# Side-chain edits in a minibinder against an NYN domain-containing protein

The target was an NYN domain-containing protein from the Terrabacteria group.

Target sequence: MPRYNNFAFIDSQNLNLAIRDQGWMLDFARFRIYLRDKYSIQQAFLFIGYVPENHSLYTNLQKQGYIVVFKPTLQLPAGRVKGNVDAELVLHTMIEYPNYDKALIVTGDGDFYCLVEYLIKEDKLLHLMIPQ

Starting binder sequence: EKYDDVYFEIISTPELIKELRDALKERFGKSKADVVAVPMGIDSEGKEHVLIIIRKKFAEEAKELLKEYGEVIEE

Modelled complex:
């Protein structure tokens, strides 16, 4: 019996911002089921900023079927945002590389260009979603 | 499995997508649990792609509404 062993790596900040611009909150539980139904996602890594007051949010995300990975918040002097590679997303996509057939990547822009090119070259990119 | 969802993708201009979201909210959306809209990006022609997740019991009604606003792809 063939097994579909695809993983998702999701930058929640950009996804959540795109939904909030429409006055809606993303339903992460229904999105997780969509990823299973459409893309056979067996493991979904969700990269989210750590805010100590949000314990219940993180617990609920885990109950909904996400592996929650906390990313640090970086702020440069004078309010500038430094260059935009999300190290935690890239690192975990490569750490898990032997464990998945293909990866689905959810990112807000093309700052992950090197990762995406590598996955395409290796025939390990399932899909790229760029919520804006 | 708590949800009995179906999935659509709609492709349209940003202006029509804004109108669609208001229409979806009015028609289905006294509760956010009934419709989920996930923006998927803007293509090279300037068209916005939006994933729509909706309960199966509303699928036919939603499909008819979506067709008024753009190209609909069933998933």
């Amino acid at each position: 019996m063939p097994r579909y062993n695809n993983f998702a790596f999701i930058d929640s900040q950009n996804l959540n911002l795109a939904i909030r611009d429409q006055g809606w909150m993303l339903d992460f539980a229904r999105f997780r089921i969509y990823l299973r139904d459409k893309y056979s996602i067996q493991q979904a890594f969700l990269f989210i900023g750590y805010v100590p007051e949000n314990h219940s949010l993180y617990t609920n995300l885990q109950k909904q079927g996400y592996i929650v990975v906390f990313k640090p918040t970086l702020q440069l002097p004078a309010g500038r945002v430094k260059g935009n590679v999300d190290a935690e997303l890239v690192l975990h996509t490569m750490i898990e590389y032997p464990n998945y057939d293909k990866a689905l990547i959810v990112t807000g822009d093309g700052d992950f260009y090197c990762l995406v090119e590598y996955l395409i070259k290796e025939d390990k990119l399932l899909h790229l979603m760029i919520p804006q | 499995e708590k949800y009995d969802d179906v999935y659509f993708e709609i492709i349209s201009t940003p202006e029509l997508i804004k109108e669609l979201r208001d229409a979806l909210k009015e028609r289905f959306g006294k509760s956010k649990a009934d419709v989920v809209a996930v923006p998927m990006g803007i293509d090279s022609e300037g068209k916005e792609h939006v994933l729509i997740i909706i309960r199966k019991k509303f699928a036919e009604e939603a499909k008819e509404l979506l067709k008024e606003y753009g190209e609909v792809i069933e998933e």

All structures were predicted, and each outcome came from comparing computed interfaces rather than from measurement.

## 1. p.Tyr7Pro and p.Ala33Asp

Bearing p.Tyr7Pro and p.Ala33Asp, the binder was predicted to bind far less strongly than the starting design, which remained the current lead. Tyr7, in the binder's first strand, had rested against target Tyr34 and hydrogen-bonded to target Asp37, while binder loop residue Ala33 had made a backbone hydrogen bond to target Arg30. The candidate could not be placed reliably. Proline may have disrupted the strand, but the edits were not separated.

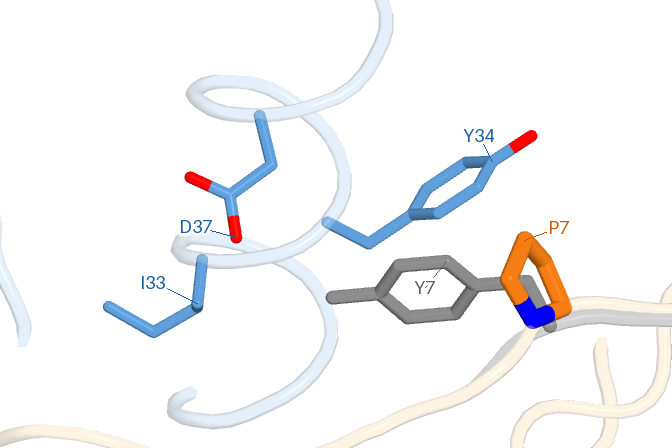
The p.Tyr7Pro site, with the old side chain in gray, the new one in orange, and target Ile33, Tyr34 and Asp37 in blue. Each close-up shows one of several predicted models, with close polar atoms joined by dashes; some don't hold up in repeat predictions, and the text doesn't count them.

## 2. p.Arg55Leu

Consider p.Arg55Leu, which left predicted binding about the same and was not retained. Arg55, in the binder's third strand, had held a positive charge near target Arg30, which leucine only grazed. Binder Leu24 gained contact with target Trp24, while binder Tyr3 lost contact with target Ile33. Removing the like charge apparently offered little net benefit.

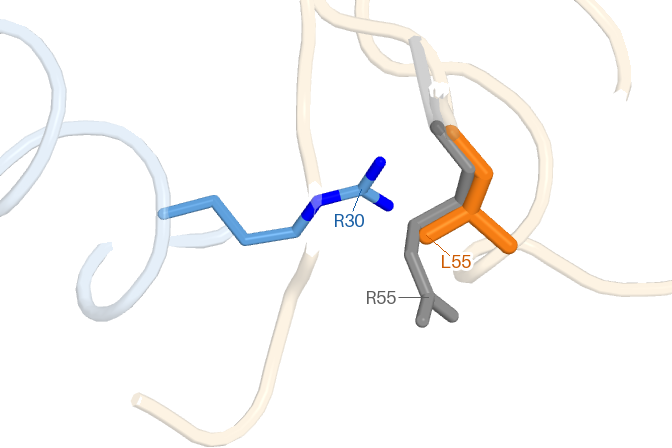
The p.Arg55Leu edit beside target Arg30.

## 3. p.Tyr7Phe

When the binder underwent p.Tyr7Phe, its complex was predicted to form far less readily, and the edit was dropped. No dependable binding geometry emerged. Phenylalanine kept the ring that had lain against target Tyr34 but lacked the hydroxyl, suggesting that the hydrogen bond to target Asp37 was an important anchor.

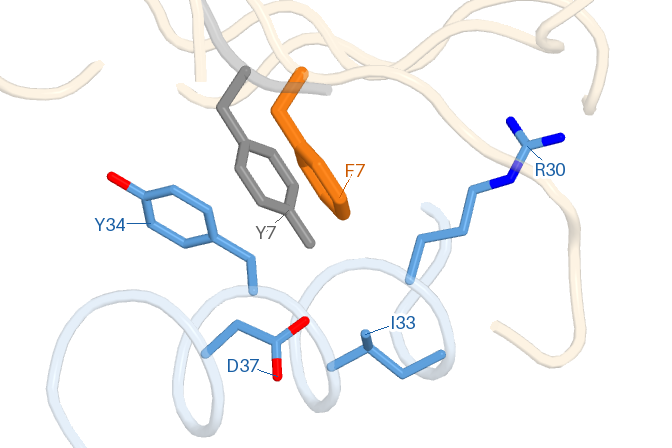
The p.Tyr7Phe edit with target Arg30, Ile33, Tyr34 and Asp37.

## 4. p.Met40Ile

Carrying p.Met40Ile, the binder was expected to attach more firmly, and this candidate became the current lead. Like methionine, isoleucine at this second-strand position lay against target Met129, but it also formed a backbone-to-backbone hydrogen bond with target Ile130. Beta-branched residues favor extended conformations, which may have helped align the backbone. Elsewhere, binder Arg21 hydrogen-bonded to the backbone of target Gln22 and binder Leu24 met target Trp24, although binder Glu1 lost its salt bridge with target Arg36.

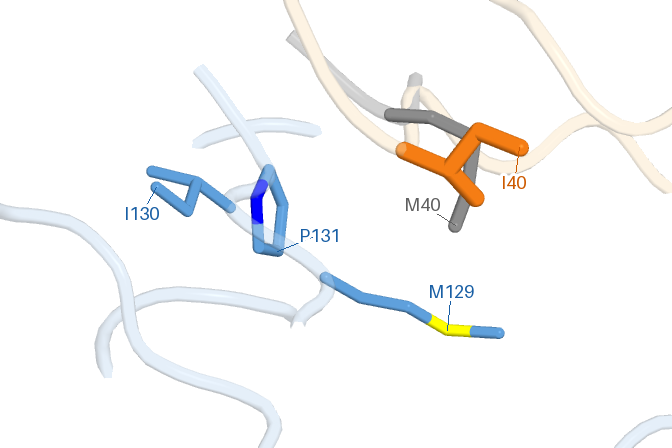
The p.Met40Ile edit alongside target Met129, Ile130 and Pro131.

## 5. p.Ile53Ala and p.Arg55Glu

Here p.Ile53Ala and p.Arg55Glu sharply lowered predicted binding, and the current lead stood. In the binder's third strand, Ile53 had packed against target Arg30, which binder Arg55 scarcely reached. Glutamate might have complemented the target arginine, yet no credible complex resulted. Shrinking isoleucine plausibly removed needed packing, though either edit could have been responsible.

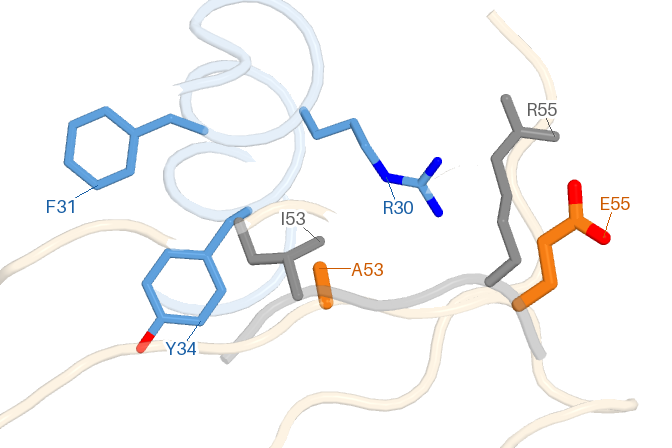
The p.Ile53Ala and p.Arg55Glu edits with target Arg30, Phe31 and Tyr34.

## 6. p.Ile54Val

The computed binding call for p.Ile54Val was a loss, so isoleucine stayed. Both side chains at this third-strand position made only marginal contact with target Arg30, which did not explain the result. Binder Arg21 lost its packing against target Gly23, hinting at an indirect effect through the binder's fold.

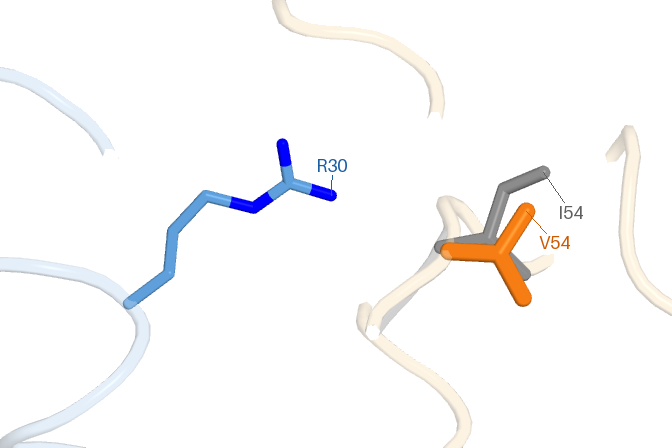
The p.Ile54Val edit near target Arg30.

## 7. p.Asp34Lys

Bearing p.Asp34Lys, the binder was predicted to bind much less strongly, and the candidate was set aside. The original loop aspartate had only brushed target Arg30, yet the lysine variant had no reliable placement. Reversing the charge near that arginine may have introduced repulsion, which can act without close contact.

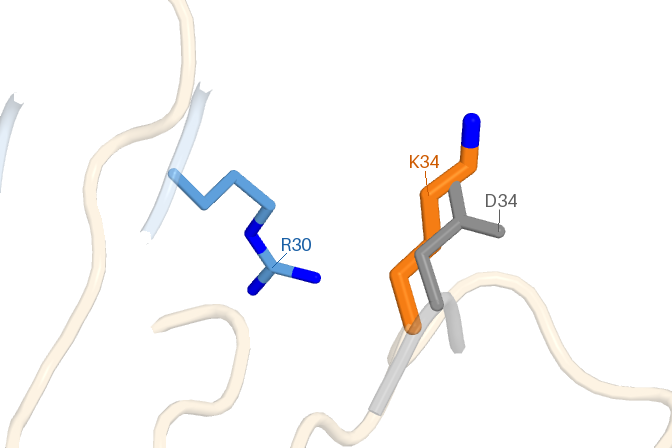
The p.Asp34Lys edit near target Arg30.

## 8. p.Tyr3Phe

Consider p.Tyr3Phe, which worsened modelled binding and was not kept. Tyrosine in this binder loop had lain against target Arg30 and Ile33. Phenylalanine preserved that packing and also reached target Ala29, so the contacts did not account for the decline.

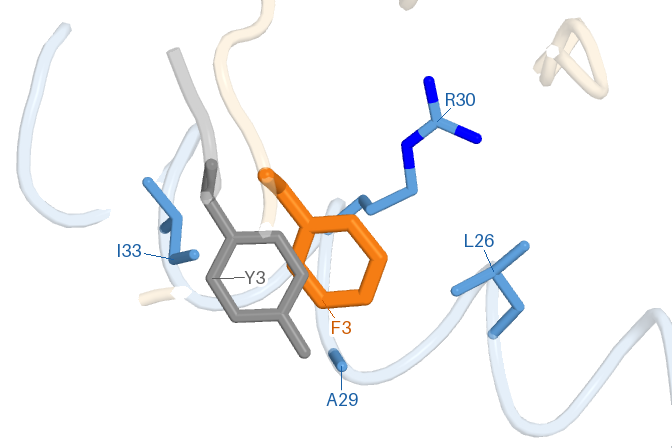
The p.Tyr3Phe edit among target Leu26, Ala29, Arg30 and Ile33.

## 9. p.Thr13Ser and p.Ala37Ser

When the binder underwent p.Thr13Ser and p.Ala37Ser, its complex was expected to form far less readily, and neither edit was retained. Binder loop residue Thr13 had made no consistent target contact, whereas Ala37, in the second strand, had sat against target Trp24. The candidate's placement was uncertain. A polar hydroxyl may have suited the tryptophan surface poorly, although an effect of the loop edit could not be excluded.

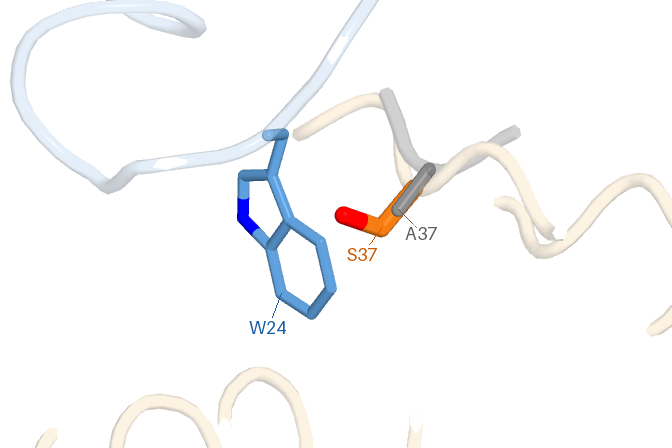
The p.Ala37Ser edit beside target Trp24, with the candidate laid onto the earlier design's pose.

## 10. p.Pro39His

Carrying p.Pro39His, the binder was predicted to attach far less firmly, leaving the current lead unchanged. Pro39, in the binder's second strand, had nestled against target Ile19, and histidine yielded no convincing bound arrangement. The larger, more polar ring probably fitted this hydrophobic spot poorly.

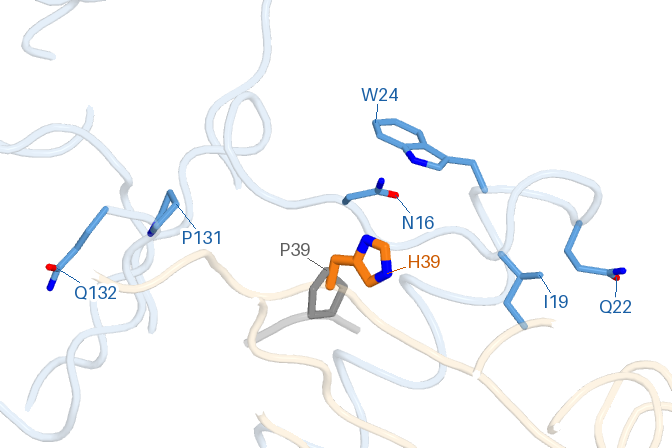
The p.Pro39His edit with surrounding target residues, including Ile19, Gln22, Trp24 and Pro131.

## 11. p.Lys25Tyr and p.Glu48Tyr

Here p.Lys25Tyr and p.Glu48Tyr raised predicted binding, and both joined p.Met40Ile in the current lead. Lys25, in the binder's first helix, had merely skimmed target Gly23; tyrosine instead packed against target Trp24 and hydrogen-bonded to the backbone of target Met25. In the binder's third strand, Glu48 had lacked a steady partner, whereas Tyr48 reached target Gln22. Binder Pro39 and Val50 also gained contact with target Trp24. Fuller enclosure of that tryptophan plausibly helped, but neither edit could be credited alone.

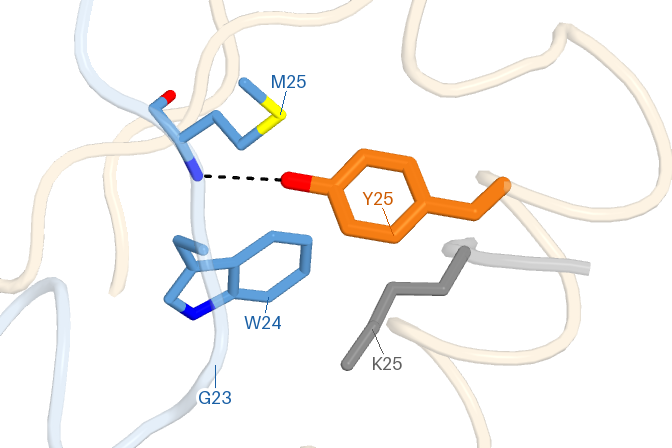
The p.Lys25Tyr edit with target Gly23, Trp24 and Met25.

## 12. p.Tyr25Met and p.Lys30Arg

The computed binding call for p.Tyr25Met with p.Lys30Arg was a large loss, and both were discarded. Binder Tyr25 had engaged target Trp24 and the backbone of target Met25, while binder loop residue Lys30 had leaned on that same methionine. Neither replacement maintained a target contact. This suggested that holding this target loop mattered, without showing which edit cost more.

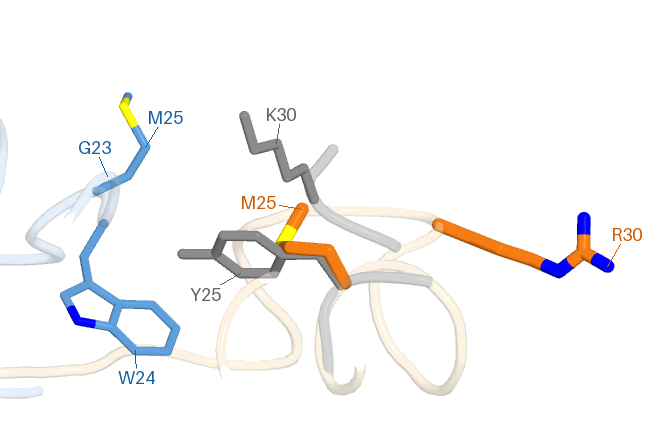
The p.Tyr25Met and p.Lys30Arg edits with target Gly23, Trp24 and Met25.

## 13. p.Asp5Val

Bearing p.Asp5Val, the binder was predicted to bind far less strongly, so aspartate was retained. Asp5, in the binder's first strand, had formed a salt bridge with target Arg30, and the candidate could not be positioned with confidence. Valine suits strands but carries no charge, so the lost ion pair was the likely cause.

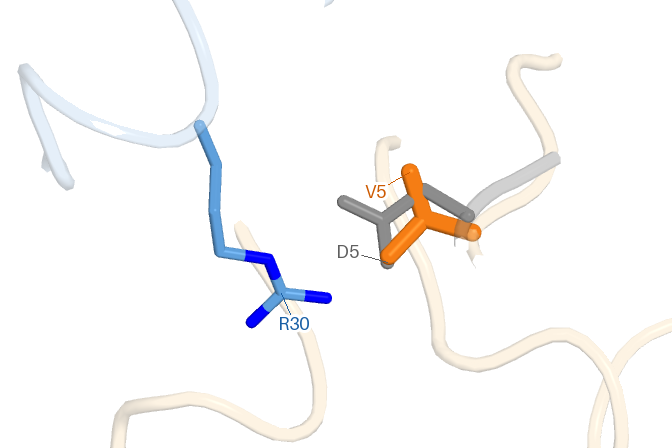
The p.Asp5Val edit beside target Arg30, with the candidate superposed on the earlier design's pose.

## 14. p.Ala37Tyr and p.Ile42Leu

Consider p.Ala37Tyr and p.Ile42Leu, which together greatly worsened modelled binding and were not adopted. In the binder's second strand, Tyr37 kept alanine's contact with target Trp24 and added target Gln22, while Leu42 largely withdrew from target Gln132, where isoleucine had packed. Binder Tyr25 lost its hydrogen bond to target Met25, and binder Pro39 and Ile40 lost their packing against target Trp24 and Met129, respectively. The bulky tyrosine may have wedged the surfaces apart, though leucine could also have contributed.

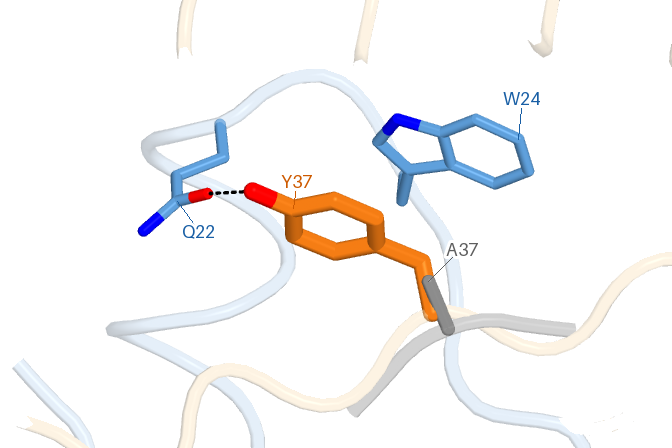
The p.Ala37Tyr edit with target Gln22 and Trp24.

## 15. p.Ile53Leu

When the binder underwent p.Ile53Leu, its complex was predicted to form much less readily, and the current lead was kept. The third-strand isoleucine had pressed against target Arg30, whereas leucine gave no trustworthy complex. Because these residues are hydrophobic isomers, the position seemed to depend on isoleucine's shape or strand preference, consistent with the earlier candidate containing p.Ile53Ala.

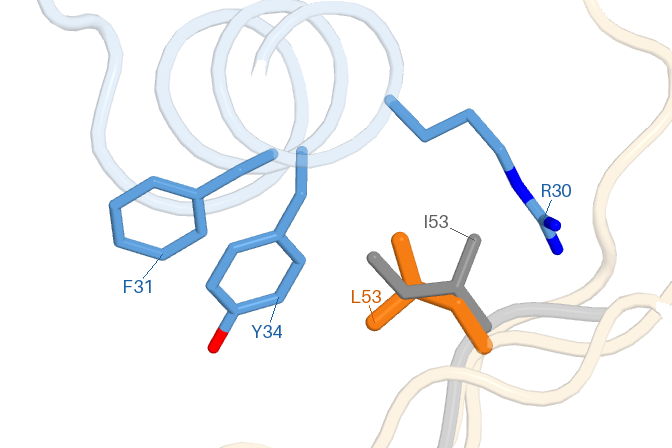
The p.Ile53Leu edit with target Arg30, Phe31 and Tyr34.

## 16. p.Tyr7Phe and p.Leu51Met

Carrying p.Tyr7Phe and p.Leu51Met, the binder was expected to attach far less firmly, and the pair was dropped. Binder Tyr7 had hydrogen-bonded to target Asp37, and Leu51, in the third strand, had contacted target Phe31 and Tyr34. The candidate's binding mode was unresolved. Since p.Tyr7Phe alone had been very damaging in the starting design, the missing hydroxyl may have sufficed, leaving methionine's effect unknown.

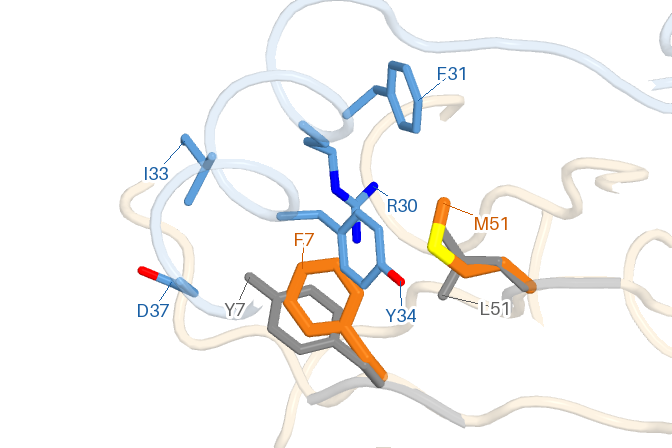
The p.Tyr7Phe and p.Leu51Met edits near target Phe31, Tyr34 and Asp37, with the candidate laid onto the earlier design's pose.

## 17. p.Val36Asn

Here p.Val36Asn greatly raised predicted binding, and the candidate became the current lead. Val36, in the binder's second strand, had lain against target Leu26, Asp27 and Arg30. Asparagine kept the leucine contact and hydrogen-bonded to the backbone of target Asp27. Binder loop residue Lys32 also gained packing against target Leu26 and Asp27 and a backbone hydrogen bond to target Arg30. The amide probably satisfied a polar backbone group that valine's side chain could not, and may have helped seat the adjacent binder loop.

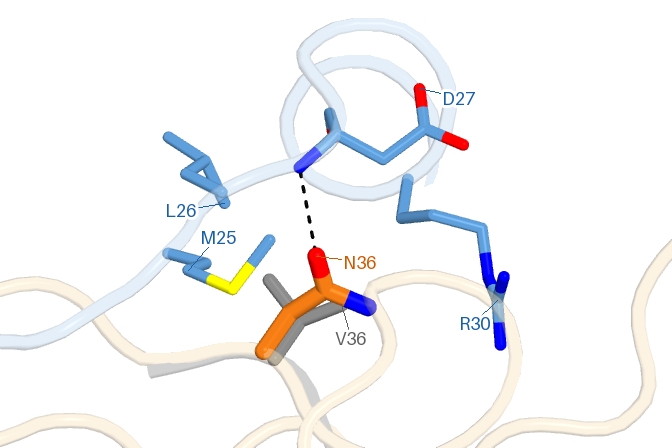
The p.Val36Asn edit with target Met25, Leu26, Asp27 and Arg30.

## What the predictions favored

The best design combined p.Lys25Tyr, p.Val36Asn, p.Met40Ile and p.Glu48Tyr. Its interface was modelled confidently, and its predicted binding was far better than that of the starting design.

Final binder sequence: EKYDDVYFEIISTPELIKELRDALYERFGKSKADVNAVPIGIDSEGKYHVLIIIRKKFAEEAKELLKEYGEVIEE

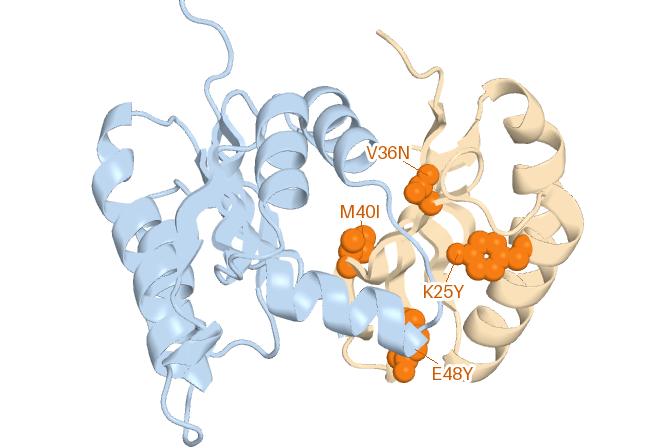
The final complex, with the target in pale blue, the binder in pale orange, and side chains that differ from the start as orange spheres.

Along the target helix spanning Arg30, Tyr34 and Asp37, the predictions favored a binder with an acidic residue at position 5, a hydroxyl-bearing aromatic ring at 7 and beta-branched isoleucine at 53. Tyrosine at binder position 3 and isoleucine at 54 were also preferred over close analogues.

Around the target loop from Trp24 to Asp27, they favored close packing combined with hydrogen bonds to the backbone. The binder supplied these through an amide at 36, compact alanine and proline at 37 and 39, and tyrosine at 25, accompanied by tyrosine at 48 against target Gln22. Evidence for positions 25, 37 and 48 came only from paired edits. Beside target Met129 and Ile130, a hydrophobic, strand-forming isoleucine was preferred at binder position 40.

The predictions disfavored removing the binder's polar anchors at 5 and 7, placing a positive charge at 34, and adding bulk at 39 or, less certainly, 37. Even conservative edits proved costly when they removed a bonded hydroxyl or altered the branching of a packed side chain.